User: The target is the sensory transduction protein LytT, from the Terrabacteria group, and the binder is a 76-residue minibinder.

Target sequence: MKVKIICRKENYDHYEKMLTVGGFTISEDAALIFKEENYQQDSIAGMYNNRYELIHYPDIVYIESFGHDIMLHTRDKEYSIKEKLYEIEGLFENKGFVRINRSCVVNKKQIKEIIPTFNTKFILTMRNNQKVEVTRSYYTKFKEYIGL

Starting binder: NNNDDRRRIVIEVIFVDGGEGVIASYPVPINDAEAMRRVMRELERLIADPDYSPATRQRFADGYQLFEYLLRPVLQ

Backbone model:
Amino acid sequence: MKVKIICRKENYDHYEKMLTVGGFTISEDAALIFKEENYQQDSIAGMYNNRYELIHYPDIVYIESFGHDIMLHTRDKEYSIKEKLYEIEGLFENKGFVRINRSCVVNKKQIKEIIPTFNTKFILTMRNNQKVEVTRSYYTKFKEYIGL
Amino acid sequence: NNNDDRRRIVIEVIFVDGGEGVIASYPVPINDAEAMRRVMRELERLIADPDYSPATRQRFADGYQLFEYLLRPVLQ
């Protein structure tokens, strides 16, 4: 049986040992995840011009997927990151990040404008002047999250 | 204060599909046997649910075994 561990660094060896004694194999590809609730990070590593930078969460404007590639946008730069969108949602859940469609998570504190459309959608202008769409399936949850 | 809030550890057991989707998630305090047993009863229903593929039902079965292991008295 395979399990993925998501936890604070200081607890990893403890959980790894506990789970392996129980007959579980630790795997980064596992469909069963053992996660500390409220595990959060203040920053994330992103690749820009073949170099890693640490990006602090308030500087993140939005994160989007293109196939297997996950791109993190700040006001000035675009980074490649290893985390998947559902992992970003977990890591920054209490820090103002919200999923707006199948391929995009935004930082609500980086929204410049919210433009309603005729089709139960929103167009968001982000503080890097990029536009992203809250699609119909996410419309109601986004309204509640922002307090509209 | 006496650090009680830091000692209260909740573990999420998360089931994902092969894509980006979360099928199910169960946050359980690591020392709460009753909460673990409630999740195990739900997993029993999911394992038997024909609307899930055999692979997905096996994932629920693996999660059931995880909770069985966590319930052992020596895990406190």
């Amino acid at each position: 049986m395979k399990v993925k561990i998501i936890c604070r660094k200081e607890n990893y060896d403890h959980y790894e040992k506990m789970l392996t004694v129980g007959g579980f194999t630790i795997s980064e590809d596992a469909a069963l995840i053992f996660k500390e609730e409220n595990y959060q990070q203040d920053s994330i590593a992103g690749m820009y011009n073949n170099r890693y930078e640490l990006i602090h969460y308030p500087d993140i404007v939005y994160i989007e997927s293109f196939g297997h590639d996950i791109m993190l946008h700040t006001r000035d730069k675009e980074y490649s990151i290893k985390e998947k969108l559902y992992e970003i949602e977990g890591l920054f859940e209490n820090k103002g990040f919200v999923r707006i469609n199948r391929s995009c998570v935004v930082n609500k504190k980086q929204i410049k404008e919210i433009i309603p459309t005729f089709n139960t959608k929103f167009i968001l202008t982000m503080r890097n002047n990029q536009k992203v769409e809250v699609t119909r399936s996410y419309y109601t949850k986004f309204k509640e999250y922002i307090g509209l | 204060n006496n650090n009680d809030d830091r000692r209260r550890i909740v573990i999420e057991v998360i089931f994902v599909d092969g894509g980006e989707g979360v099928i199910a998630s169960y946050p359980v305090p690591i020392n709460d046997a009753e909460a673990m047993r409630r999740v195990m009863r739900e997993l029993e229903r999911l394992i038997a649910d024909p609307d899930y593929s055999p692979a997905t039902r096996q994932r629920f079965a693996d999660g059931y075994q995880l909770f069985e292991y966590l319930l052992r008295p020596v895990l406190q």

Where do they meet?

Model: The site is a target strand and its neighboring nonpolar patch. On the binder's first strand, V10, E12, I14 and V16 form backbone hydrogen bonds with target E37, K35, I33 and A31, respectively. The binder's second helix covers target M1, M18, F24, L32 and F34. All structures and binding outcomes here are computed, not measured.

User: Compare each variant with the parent, the best design so far. Is E12R with D62E enhancing, neutral or detrimental for affinity?

Model: Detrimental, by prediction. Binder E12 has a backbone hydrogen bond and a salt bridge with target K35, and arginine loses both, plausibly through charge repulsion. Binder E62 still rests against target M1.

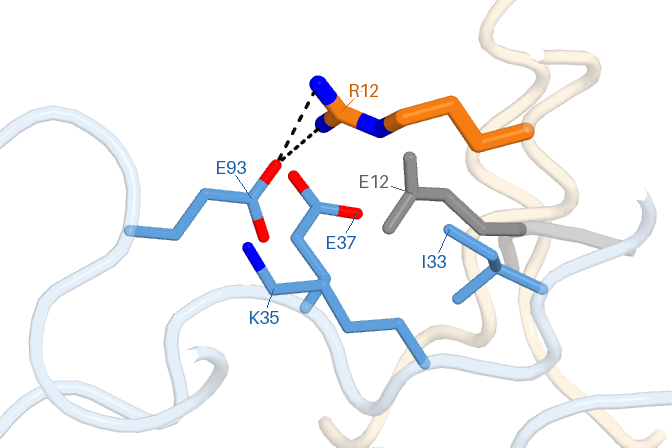
E12R near target I33, K35, E37 and E93, with the old side chain gray, the new one orange and target residues blue. These views use one predicted model apiece and draw its polar contacts as dashes; only those that persist from model to model count as bonds in the text.

User: How does F15Y with D62E compare with the parent?

Model: It is predicted to underperform. Binder F15 lies against target L32, whereas tyrosine finds no lasting contact and the binder shifts. A hydroxyl may suit this nonpolar spot poorly, though D62E, which keeps target M1, could contribute.

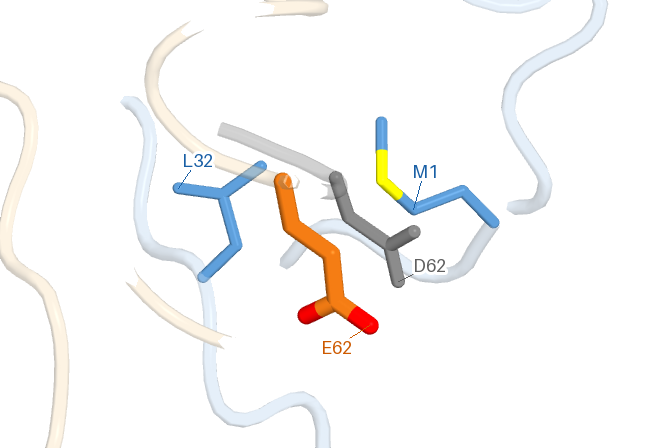
D62E beside target M1 and L32.

User: Assess whether E12D, R59Q, L66F and L70K damage binding.

Model: They do; predicted binding suffers greatly. The original residues reach target K35, A31, F24, L32 and F34, but the variant cannot be placed reliably. Putting a charge where binder L70 meets target F34 is one possible cause.

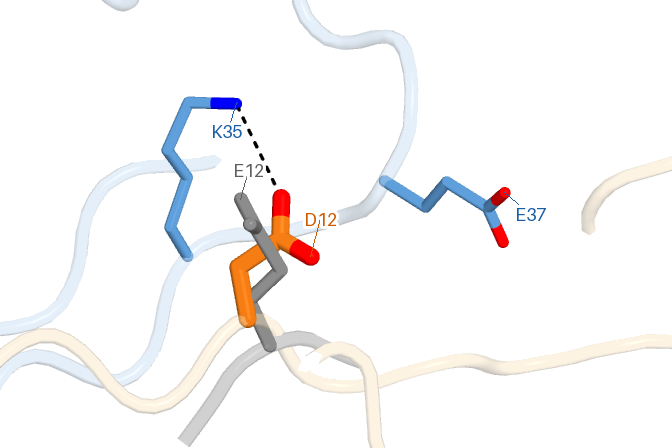
E12D with target K35 and E37.

User: Would the V13T, E20D variant be preferred?

Model: No, the parent is expected to bind better. Binder position 13 only grazes the target either way. In a binder loop, D20 replaces glancing contacts with a salt bridge and a backbone hydrogen bond to target R99. These contacts don't explain the decline.

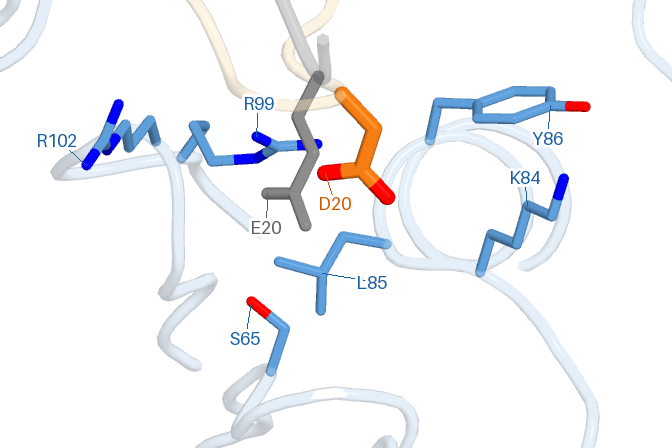
E20D among target S65, L85, Y86, R99 and R102.

User: Do F15H and V16I leave binding intact?

Model: No, they impair modelled binding. Histidine loses target L32. Isoleucine touches target A31 but gives up valine's backbone bond to it, along with packing against target I33 and Y86. Binder E12 also ends up near the like-charged target E93. The strand pairing seems to loosen at one end.

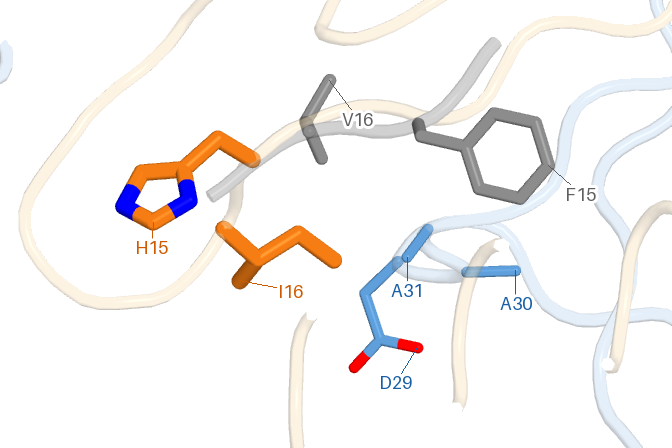
V16I and F15H near target D29, A30 and A31, with the old binder overlaid on the new pose.

User: Classify the effect of E12K with L66F.

Model: Predicted to be detrimental. Binder K12 loses the salt bridge to target K35, and its backbone bonds to target I33 instead, suggesting a slipped strand. The larger binder F66 adds target L19 and F34, and binder I30 reaches target Y15 and F34, while binder L70 loses F34. The added packing apparently fails to compensate.

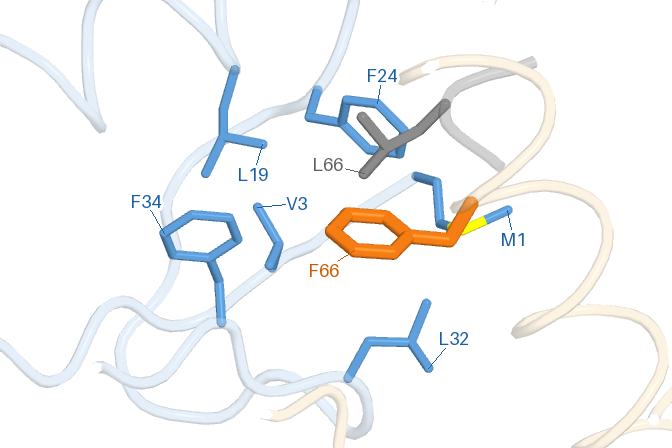
L66F among target L19, F24, L32 and F34.

User: Evaluate V10T, I11V, I14P and A48S against the parent.

Model: The variant is expected to underperform. Proline lacks an amide hydrogen, which probably explains why binder position 14 loses its backbone bond to target I33. The binder shifts, its T10 pairing with target K35 while hydrogen-bonding to target E37, and its smaller V11 only brushing the surface. Binder position 48 stays outside the interface.

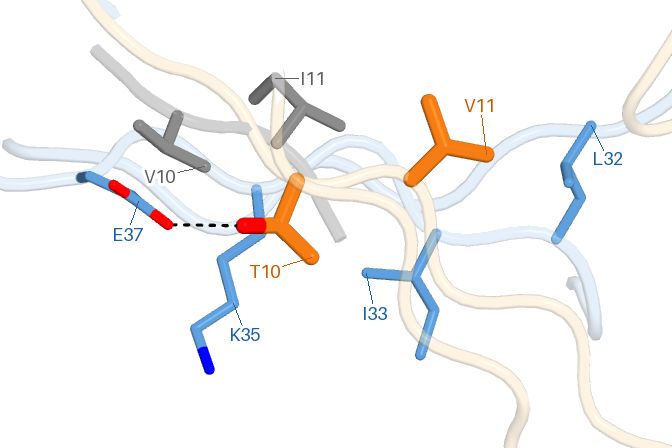
V10T and I11V near target L32, I33, K35 and E37, with the old binder overlaid on the new pose.

User: Does I11F with D62Q damage binding?

Model: It does; computed binding suffers. Binder I11 nestles among target Y15, F34, K35 and E36, and binder D62 meets target M1. The variant has no dependable placement, so crowding by the new ring is only a guess.

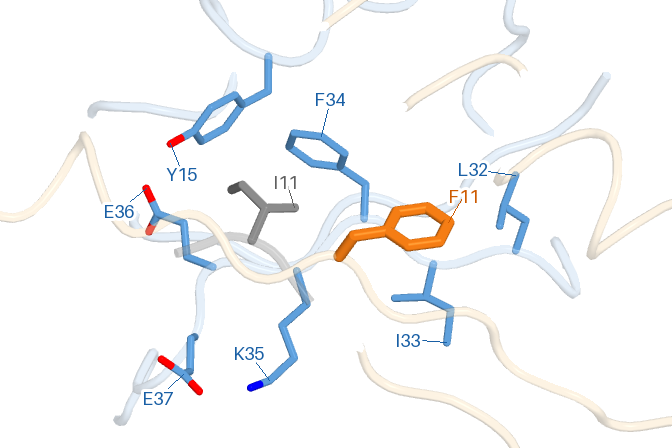
I11F near target Y15, F34, K35 and E36, with the variant overlaid on the parent's pose.

User: Would E20G with Q65A be preferred for engaging the target?

Model: Yes, it is predicted to bind better and becomes the parent. Glycine drops the loop's glancing contacts around target Y86 and R99, alanine keeps target M1, and the pose shifts. A more flexible loop or a compact, helix-favoring alanine could be responsible.

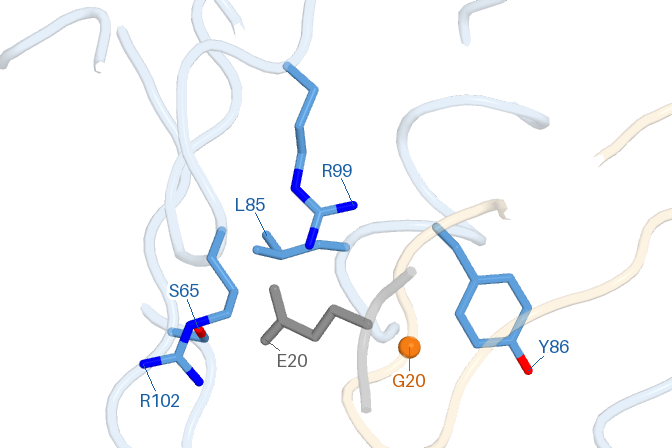
E20G near target S65, L85, Y86, R99 and R102.

User: Do N2K, D5E, F15M and P27K leave binding intact?

Model: Yes, and predicted binding improves, so all four carry forward. On the binder's second strand, K27 forms a salt bridge with target E37, which proline hardly reached. That may outweigh lighter contact between binder M15 and target L32, and some packing lost by binder I11 and I14. Binder positions 2 and 5 make no lasting contact.

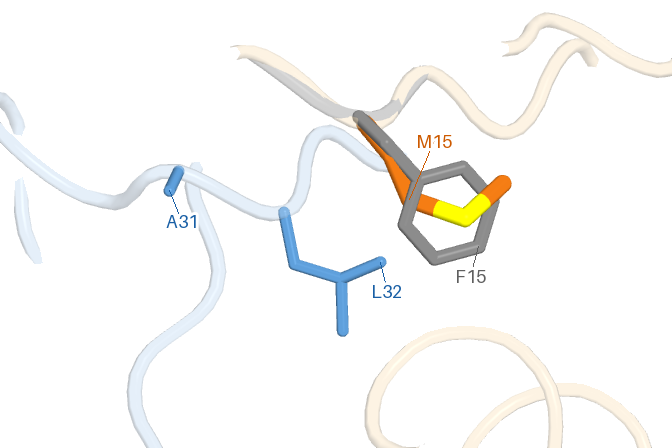
F15M beside target A31 and L32.

User: Is Y69F with L70F enhancing, neutral or detrimental?

Model: Detrimental, as modelled. Binder Y69 hydrogen-bonds to the backbone of target M18 and G22. Phenylalanine keeps the packing and adds target L19, but has no hydroxyl for those bonds. Binder F70 retains target M18 and F34, so the missing hydroxyl seems the likelier cause.

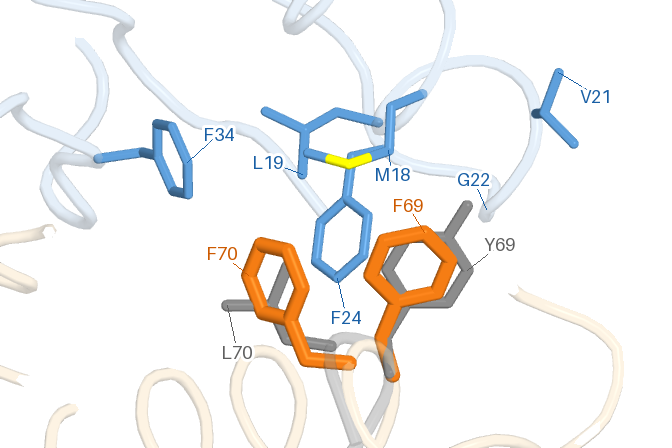
Y69F and L70F against target M18, L19, G22, F24 and F34.

User: How does M40I with D62N compare?

Model: It is predicted to roughly match the parent, which stays. Binder position 40 is outside the interface, and asparagine meets target M1 as aspartate does, suggesting that this charge is dispensable. Binder R59 loses target A31 at no evident cost.

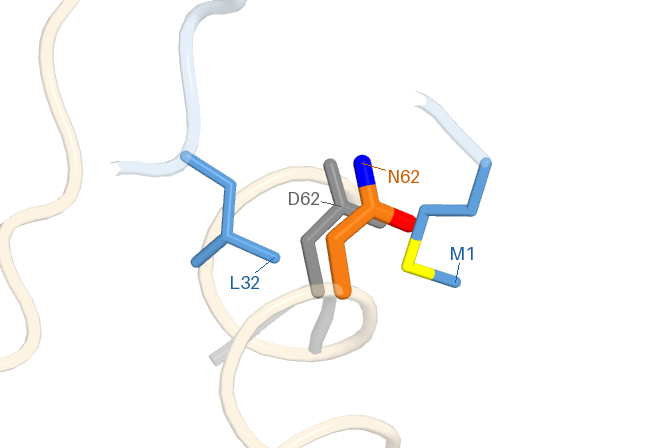
D62N beside target M1 and L32.

User: Assess whether I11L, A65S, L70K and L75F harm binding.

Model: They do; predicted binding falls sharply. In the parent, I11 and L70 both touch target F34, A65 meets target M1, and L75 skims target M18. No reliable pose emerges for the variant. This echoes the earlier L70K variant and hints that charge is unwelcome there, though neither isolates that edit.

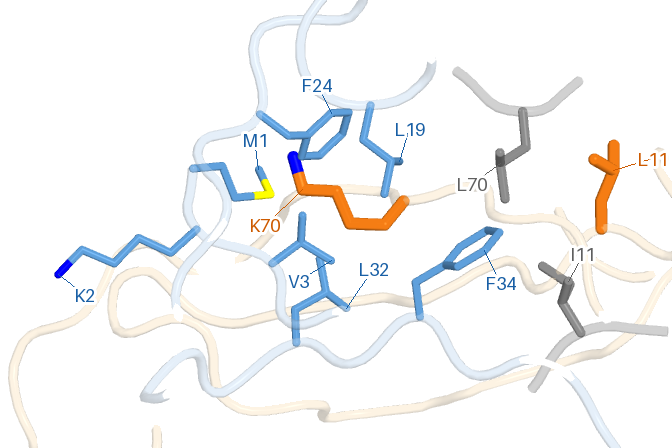
I11L and L70K near target L19, F24, L32 and F34, with the variant overlaid on the parent's pose.

User: Would M15F with G63A be preferred?

Model: No, the parent is expected to bind far better. Binder F15 regains its packing against target L32, and position 63 only grazes that residue before and after. The contacts don't explain so large a drop, though two enlarged residues near one spot might crowd each other.

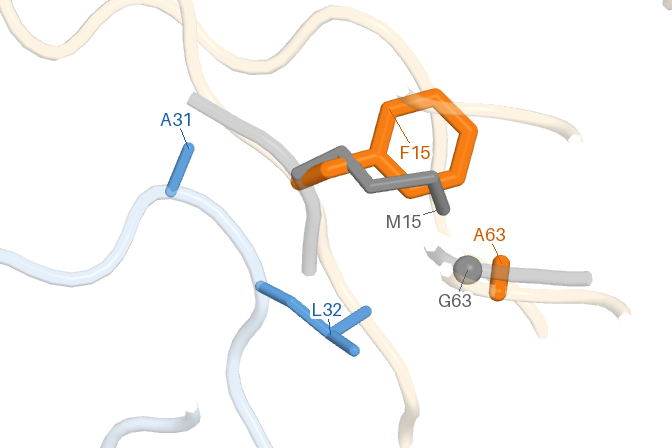
M15F and G63A beside target A31 and L32.

User: Does V16K with P73L leave binding intact?

Model: Yes, and it improves computed binding, giving a new parent. Binder K16 keeps the backbone bond to target A31 and trades target Y86 for I33. Binder L73 reaches target M18, which proline did not, while binder L70 lets go of it. Removing proline may also steady the helix, but the credit cannot be divided.

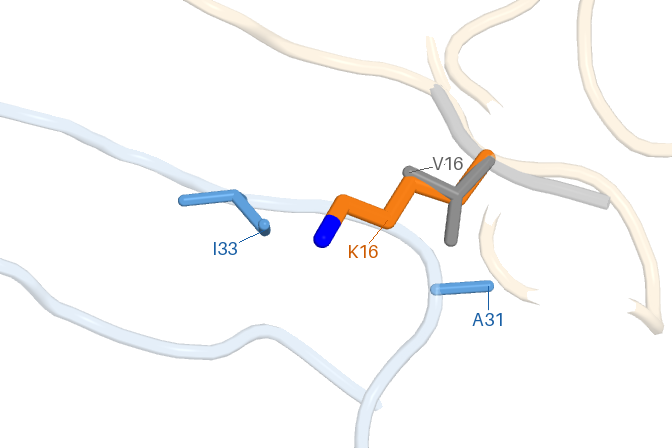
V16K beside target A31 and I33, with the old binder overlaid on the new pose.

User: Classify the effect of R59L with Y69V.

Model: Detrimental in the prediction. Valine loses tyrosine's hydrogen bonds to target M18 and G22 and its contact with target F24. Binder L59 adds target L32, and other packing rearranges. As with Y69F, the lost hydrogen bonds are a plausible cause.

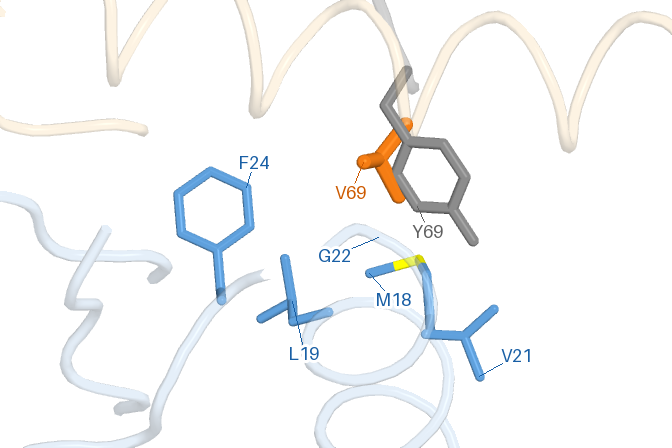
Y69V among target M18, L19, V21, G22 and F24.

User: Evaluate I14P with K16I against the parent.

Model: It is predicted to underperform by a wide margin. The backbone bonds to target I33 and A31 both vanish, and the binder shifts. Its G20 gains a backbone bond to target R99, while its E12 moves from near target E37 to near E93. Proline again probably disrupts the strand pairing.

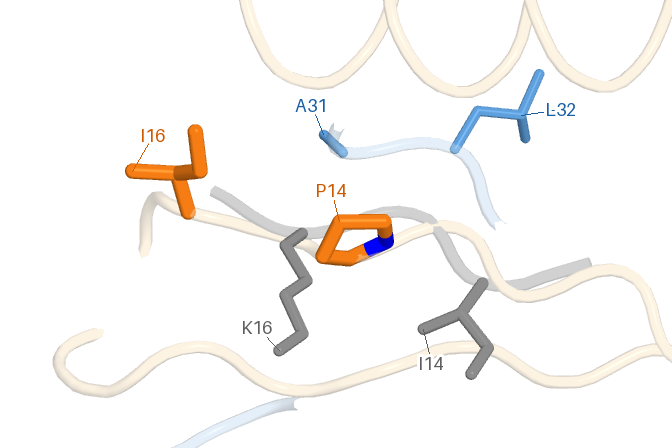
I14P and K16I near target A31 and L32, with the old binder overlaid on the new pose.

User: Which design is best overall?

Model: The one carrying N2K, D5E, F15M, V16K, E20G, P27K, Q65A and P73L. It is predicted to bind far better than the start, with a confidently modelled interface.

Final binder: NKNDERRRIVIEVIMKDGGGGVIASYKVPINDAEAMRRVMRELERLIADPDYSPATRQRFADGYALFEYLLRLVLQ

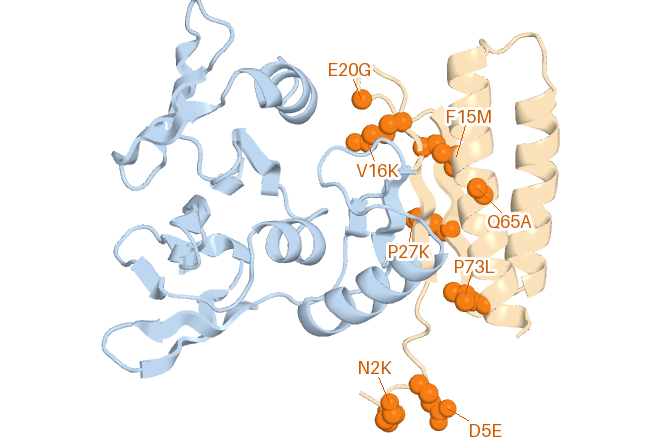
The final complex, with the target pale blue, the binder pale orange and side chains that differ from the start as orange spheres.

User: What does this target want from a binder?

Model: The predictions favor a strand paired through the backbone of binder positions 10, 12, 14 and 16. Side-chain preferences are inferences, since the edits come in groups. They point to isoleucine at 11 against target F34, glutamate at 12 facing target K35, and lysine at 27 facing target E37, with methionine at 15 and lysine at 16 accommodated.

On the binder's helix, they favor tyrosine at 69 bonding to the target backbone, leucines at 66, 70 and 73 over the nonpolar patch, and small residues at 63 and 65.

They disfavor variants with proline at 14, a positive charge at 12 or 70, a polar ring at 15, isoleucine at 16, F15 combined with A63, or no hydroxyl at 69. Extra packing is a poor trade when strand pairing or the tyrosine's hydrogen bonds are lost.